Designing a nanobody against nucleoside 2-deoxyribosyltransferase

The starting design is a nanobody that lays its CDR3 loop along a strand of the target, nucleoside 2-deoxyribosyltransferase, and rests its framework against the neighbouring helix. All structures and binding effects here are predicted by computation rather than measured.

Target sequence: MRIYLCGPINGCTDEECKDWRLHIKQQMGADLCIDPMRRDYRGREDQCVEEIVELDKIDVLQSTLVLVNYDRPSVGTSMEVLFAWMHHKPIVVVCKPGTVISPWLRYHSNYIVNSFEDAIAIIGVYARGEV

Starting nanobody: EVQLVESGGGLVQAGGSLRLFCAASGFTFLPDIMAWLRQAPGKRREWVAMIELGGGTGYADSVKDRFTISRDNAKNTVSLQMNSLKPEDTAIYFCAAMVFDRIEPNIVTVHWGQGTQVTVSS

Predicted complex (target, then binder):
């Protein structure tokens, strides 16, 4: 099982883009996660456009499940969700309670939960419940 | 006012057995999935076992062939029979109930119990 950690990066603080990814790696195991933040392009995005997009696409393709932090709209996150969906990746979305979830996100998501703790439970069931 | 109440935890010698129970109440319909997870102090929360409403089961590799999950839909209970217990099975065991929304079934509500302690001594 390889979990792609999908969520906003550009313009984010470390708290917004790194802390939740570190938390998930701690809870699920870093060896089970594909973290795009291992390549931190913040501050040099304009010089690395092709590299960012193509390597993130490869990460999604190499994953068996995509975990999405969707506390706020993000162009990159939304495009990665569509890309993952088109390539038949299971998609688990985490939104804060009360977040307005567009029909586009609801349509392209397999599971929507309100916390990373709940996401961990669903991921465990999905990965093993195929027995 | 959904409630999950775990019971059956305790202290047991290595190689022993315990049976955990989780009583679910307050649900309009039976939960779609019941699961057991566990967490040792300072460790990550691990998935242990799951059972679907239709009886399909799944187990973590570390407990396969030693643990058996079952559910009684008439009583809305789930149990975990734990055999050949090892010190590394020491943890707080949590029952979880997963309910898929009846209108938008990709929305999932997870209900958690408060946990029951299992301690396996050498």
């Amino acid at each position: 099982m390889r979990i792609y950690l999908c969520g906003p990066i550009n313009g984010c603080t470390d708290e917004e883009c790194k802390d939740w990814r570190l938390h998930i790696k701690q809870q699920m195991g870093a060896d089970l996660c594909i973290d795009p933040m291992r390549r931190d392009y913040r501050g040099r995005e304009d010089q690395c456009v092709e590299e960012i997009v193509e390597l993130d696409k490869i990460d999604v393709l190499q994953s068996t499940l995509v975990l999405v932090n969707y506390d706020r709209p993000s162009v990159g996150t939304s495009m990665e969700v569509l890309f993952a969906w088109m390539h038949h990746k299971p998609i688990v979305v985490v939104c804060k309670p009360g977040t307005v979830i567009s029909p586009w996100l609801r349509y392209h998501s397999n599971y929507i939960v309100n916390s990373f703790e709940d996401a961990i439970a669903i991921i465990g069931v999905y990965a093993r419940g195929e027995v | 006012e959904v409630q999950l109440v775990e019971s059956g935890g305790g202290l047991v010698q290595a190689g022993g057995s315990l049976r955990l129970f989780c009583a679910a109440s307050g649900f309009t319909f039976l939960p779609d999935i019941m699961a057991w997870l566990r967490q040792a102090p300072g460790k990550r929360r691990e998935w242990v076992a799951m059972i679907e409403l239709g009886g399909g089961t799944g187990y973590a590799d570390s407990v396969k062939d030693r643990f058996t999950i079952s559910r009684d839909n008439a009583k809305n209970t789930v149990s975990l029979q734990m055999n050949s217990l090892k010190p590394e099975d020491t943890a707080i065991y949590f029952c979880a109930a997963m309910v898929f929304d009846r209108i938008e079934p990709n929305i999932v509500t997870v209900h958690w119990g408060q946990g029951t302690q299992v301690t396996v001594s050498s």

Numbering runs sequentially along each chain, without an antibody scheme. Binder N106 and V108 form backbone hydrogen bonds with target I112, while binder F100 lies against target Y111. Binder W47, M50, M98 and V110 cover the target helix from D118 to R128. Each design is made from, and compared with, the best so far, called the incumbent.

What do E52K, M98F and P105R do to the nanobody?

Result: The design is predicted to bind more tightly and becomes the incumbent. In CDR2, K52 gains a hydrogen bond to the backbone of target E130. In CDR3, F98 meets target A121, I122 and V125 as methionine did, while R105 has no stable partner. The ring may fill that nonpolar patch better, but no substitution can be credited alone.

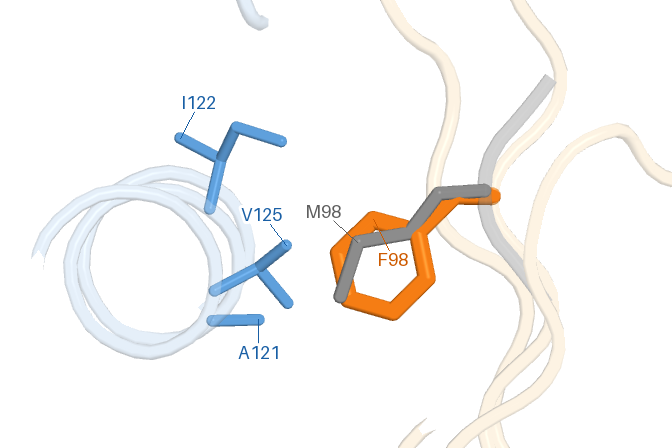
M98F beside target A121, I122 and V125, with the old side chain gray, the new one orange and target residues blue. The close-ups each come from a single predicted structure, whose polar contacts are dashed; the discussion ignores those that don't recur across predictions.

How do E104L, N106G and I107T, all in CDR3, fare?

Result: They are predicted to be advantageous and are carried forward. Binder L104, R105 and T107 now gather around target R106, through packing and hydrogen bonds, and R105 also bonds to the backbone of target Y107. G106 gives up asparagine's side-chain contacts but stays paired with target I112. Glycine's flexibility may help the loop settle.

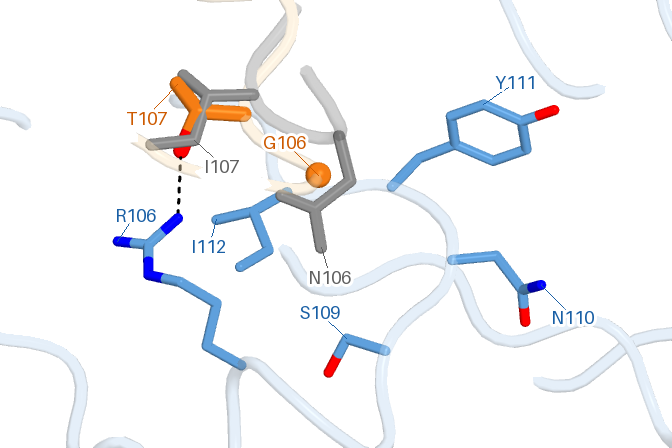
N106G and I107T with target R106 and S109 through I112.

What follows from K52H, R105Q and G106S?

Result: Weaker binding is predicted, so the incumbent stays. Q105 still touches target R106 but loses arginine's packing and hydrogen bond with target Y107. That loss may outweigh the bond S106 adds to the backbone of target S109. Neither residue at binder position 52 holds a steady contact in this comparison.

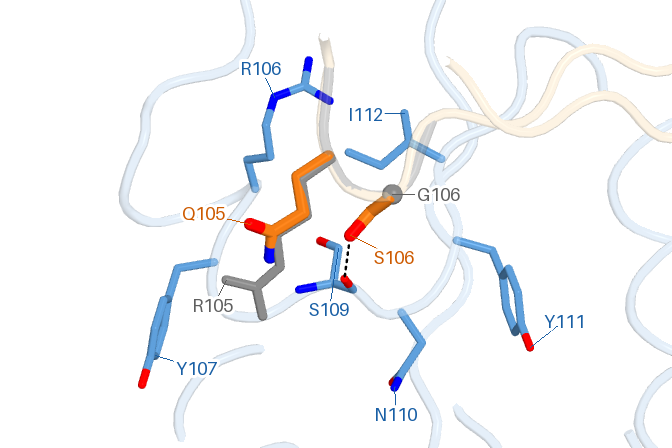
G106S and R105Q with target R106, Y107, S109 and I112.

What about I33P, G58A and R105T?

Result: This set is predicted to be damaging and is dropped. In CDR1, proline only grazes target V125, where isoleucine sat snugly. T105 keeps a backbone bond to target R106 but seems too short to reproduce arginine's other contacts. A58, like glycine, hardly reaches target R128.

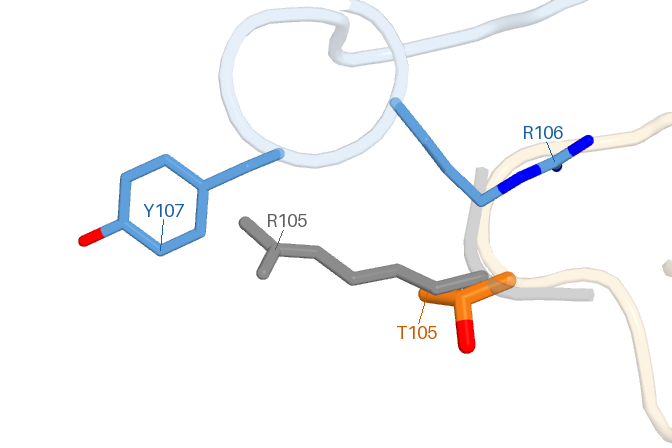
R105T with target R106 and Y107.

How does the nanobody respond to G56S, G58N and T109S?

Result: It is predicted to bind more tightly, giving a new incumbent. In CDR2, N58 rests against target R128, which glycine only brushed. Binder S56 and S109 make no lasting target contact, and binder W112 loses its hydrogen bond to target D118. The added packing is a plausible cause, though it is not isolated.

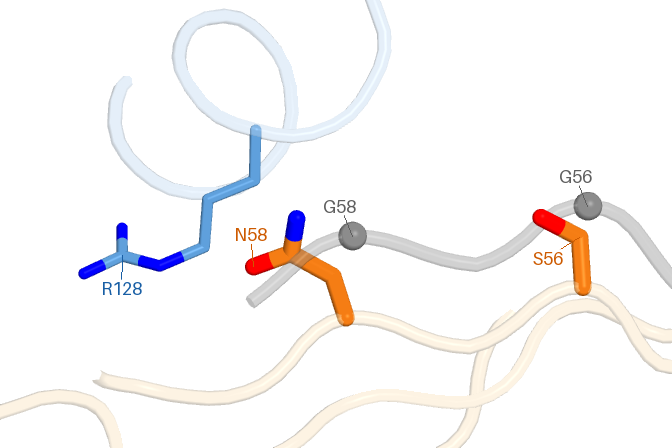
G58N and G56S with target R128.

What happens with N58G, G106K and V110I?

Result: The design is predicted to bind more weakly and is set aside. K106 adds hydrogen bonds to the target backbone, and I110 keeps valine's contact with target D118. However, binder positions 50 and 58 stop packing against target R128, as do L104 and R105 against target R106. The new bonds apparently do not compensate.

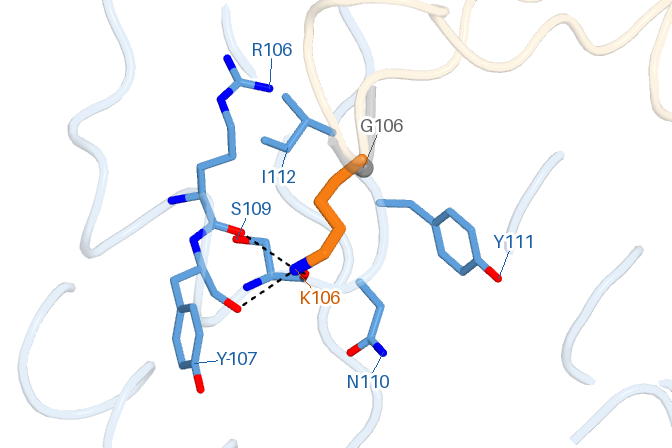
G106K with target R106, Y107, S109, N110 and I112.

Where do N58G, R105N and V110L lead?

Result: They are predicted to be severely damaging, and the incumbent stands. The replaced residues touched target R128, R106, Y107 and D118. The variant cannot be placed reliably on the target, so its contacts offer no explanation.

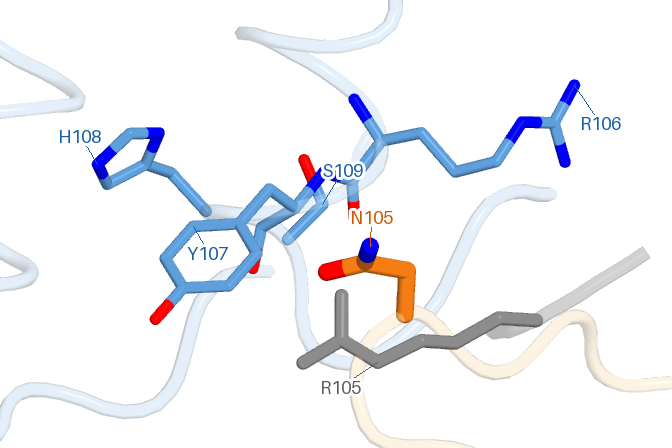
R105N with target R106 through S109.

What is the effect of M50Y, L104Y and R105W?

Result: Far weaker binding is predicted, and none is kept. In the incumbent, M50 lies against target V125 and R128, while L104 and R105 hold target R106. Three aromatic replacements might crowd these sites, but no dependable arrangement emerges to confirm this.

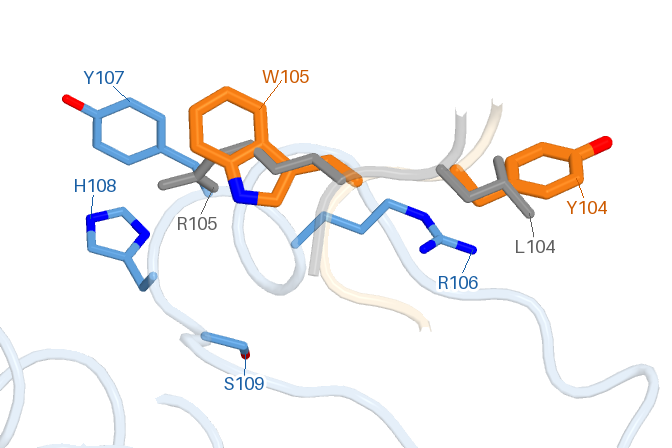
R105W and L104Y with target R106 through S109.

How do L104W, V108I and V110K compare with the incumbent?

Result: They are predicted to be highly damaging and are discarded. Binder L104 contacts target R106, and the two valines fit against target Y111, I122 and D118. Larger side chains may not fit there, although the variant's placement is too uncertain to tell.

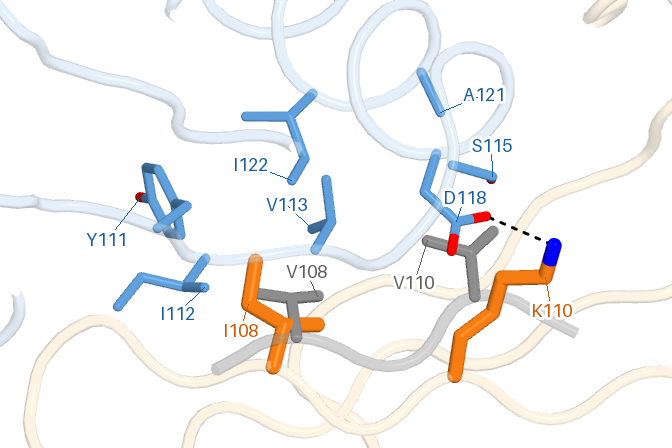
V108I and V110K with target Y111, I112, D118, A121 and I122.

What comes of N58D, T107W and V110H?

Result: The design is predicted to bind much more weakly, leaving the incumbent in place. Tryptophan removes the threonine that hydrogen-bonds to target R106, while the other substitutions alter the partners of target R128 and D118. Without a credible modelled complex, the cause stays open.

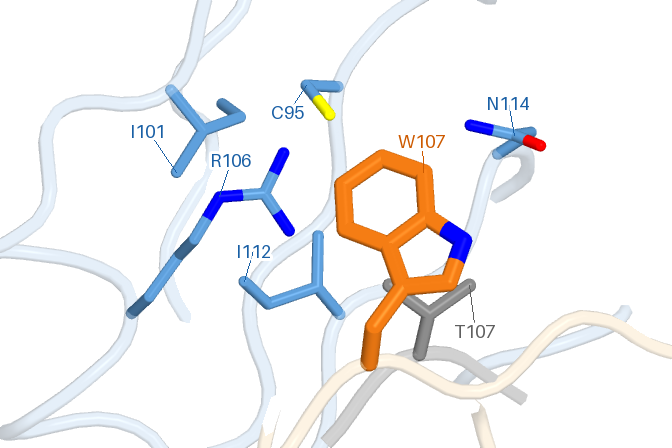
T107W with target C95, I101, R106, I112 and N114.

And I33E, L104M and V108D?

Result: These are predicted to be strongly damaging and are not adopted. Acids replace the nonpolar residues that covered target V125, Y111 and I122, and methionine replaces the leucine against target R106. Burying charge is generally costly, but that remains an inference because no reliable binding position is found.

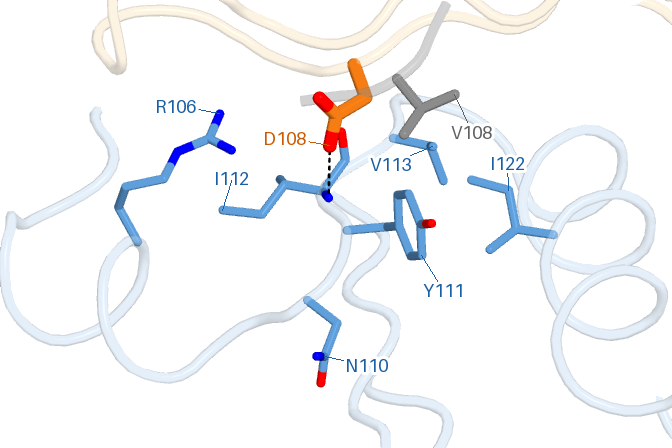
V108D with target R106, N110 through V113, and I122.

What does L30S do alone?

Result: It is predicted to be tolerated, with essentially no change, so the incumbent keeps L30. Neither side chain at this CDR1 position engages the target steadily. Binder M50 and K52 pick up contacts with target E130, without evident benefit.

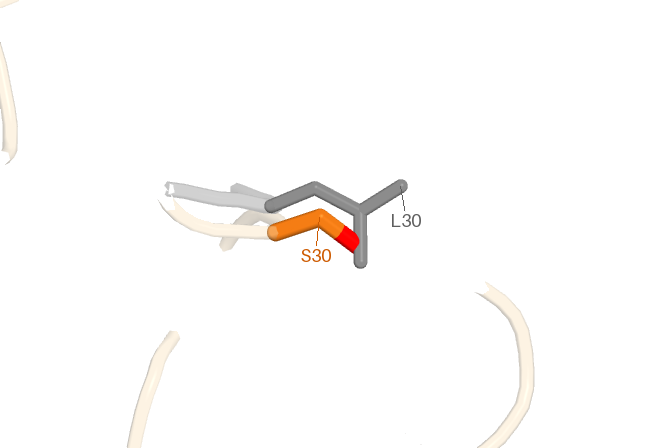
L30S, with no target residue near enough to draw.

How do N58G, R105P and G106Q play out?

Result: The prediction is much weaker binding, and the design is dropped. P105 loses all of arginine's contacts with target R106 and Y107, and G58 no longer leans on target R128. Q106 stays paired with target I112 and adds contacts, but binder V108 leaves target I122. Proline's rigidity and the lost glycine may together distort the loop.

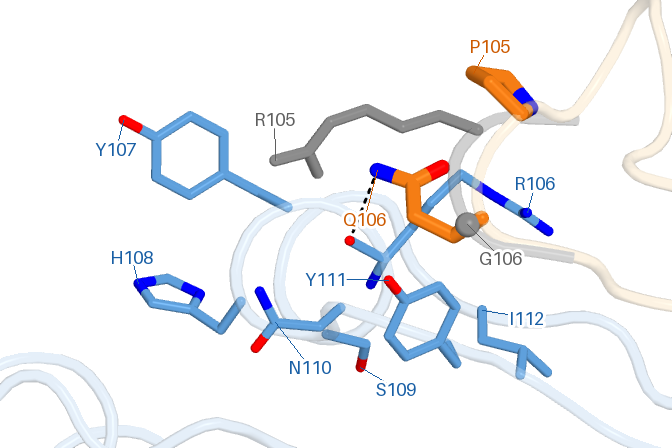
G106Q and R105P with target R106 through I112.

What does the single substitution N58E bring?

Result: It is predicted to be damaging, so asparagine stays. Glutamate still lies against target R128 but forms no salt bridge, despite the opposite charge. Binder W47 and M50 lose some packing on the helix, although W112 gains contacts. Repulsion from nearby target E130 is one possible reason.

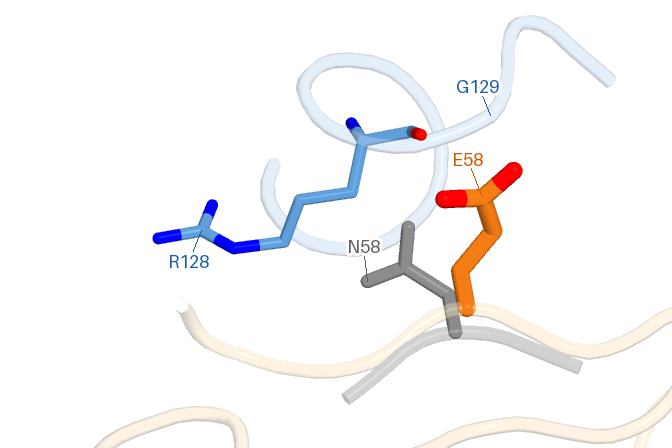
N58E with target R128 and G129.

What does N58W bring at the same position?

Result: Tryptophan is predicted to be advantageous, and this design becomes the incumbent. W58 keeps the contact with target R128 and extends to target E130, while binder W112 loses its packing against target A121. The gain belongs to this one substitution, probably because a broad, uncharged ring can cover both R128 and E130 of the target.

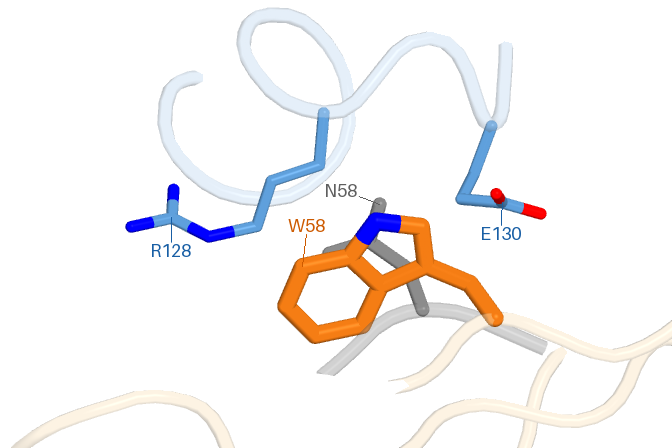
N58W with target R128 and E130.

What happens with K52Y, L104Q and G106Y?

Result: The design is predicted to bind far more weakly, and the incumbent remains. It gives up the lysine that forms a salt bridge with target E130, the leucine against target R106 and the glycine paired with target I112. Any of these could matter, and there is no trustworthy new complex to distinguish them.

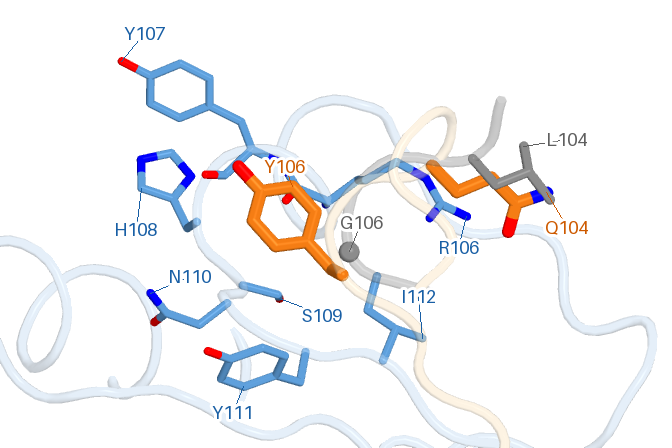
G106Y and L104Q, laid onto the incumbent's pose, with target R106 through I112.

The best design overall is the one produced by N58W. Relative to the start it carries E52K, G56S, G58W, M98F, E104L, P105R, N106G, I107T and T109S. It is predicted to bind far more tightly, with a confidently modelled interface.

Final nanobody: EVQLVESGGGLVQAGGSLRLFCAASGFTFLPDIMAWLRQAPGKRREWVAMIKLGGSTWYADSVKDRFTISRDNAKNTVSLQMNSLKPEDTAIYFCAAFVFDRILRGTVSVHWGQGTQVTVSS

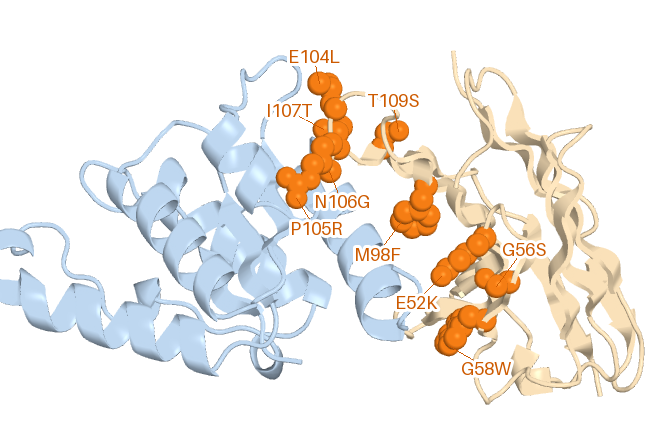
The final complex, with the target pale blue, the binder pale orange and side chains that differ from the start as orange spheres.

Against this target, the predictions favor a CDR3 that pairs its backbone with target I112 through G106 and V108. Around target R106 and Y107, they favor nonpolar L104, long R105 and small, hydrogen-bonding T107. These preferences come from grouped substitutions, so they support the combination more firmly than any one residue.

Across the target helix and Y111, the favored surface is nonpolar or aromatic, supplied by binder W47, M50, F98, F100 and V110. Near target R128 and E130, the predictions favor positively charged K52 and aromatic W58, the only individually isolated gain.

The predictions argue against glutamate at binder position 58 and, less specifically, against combinations that replace R105 or G106, put bulky rings at 104 through 107, or put charge at 33, 108 or 110. Extra hydrogen bonds do not ensure tighter predicted binding when packing around target R106 and R128 is lost.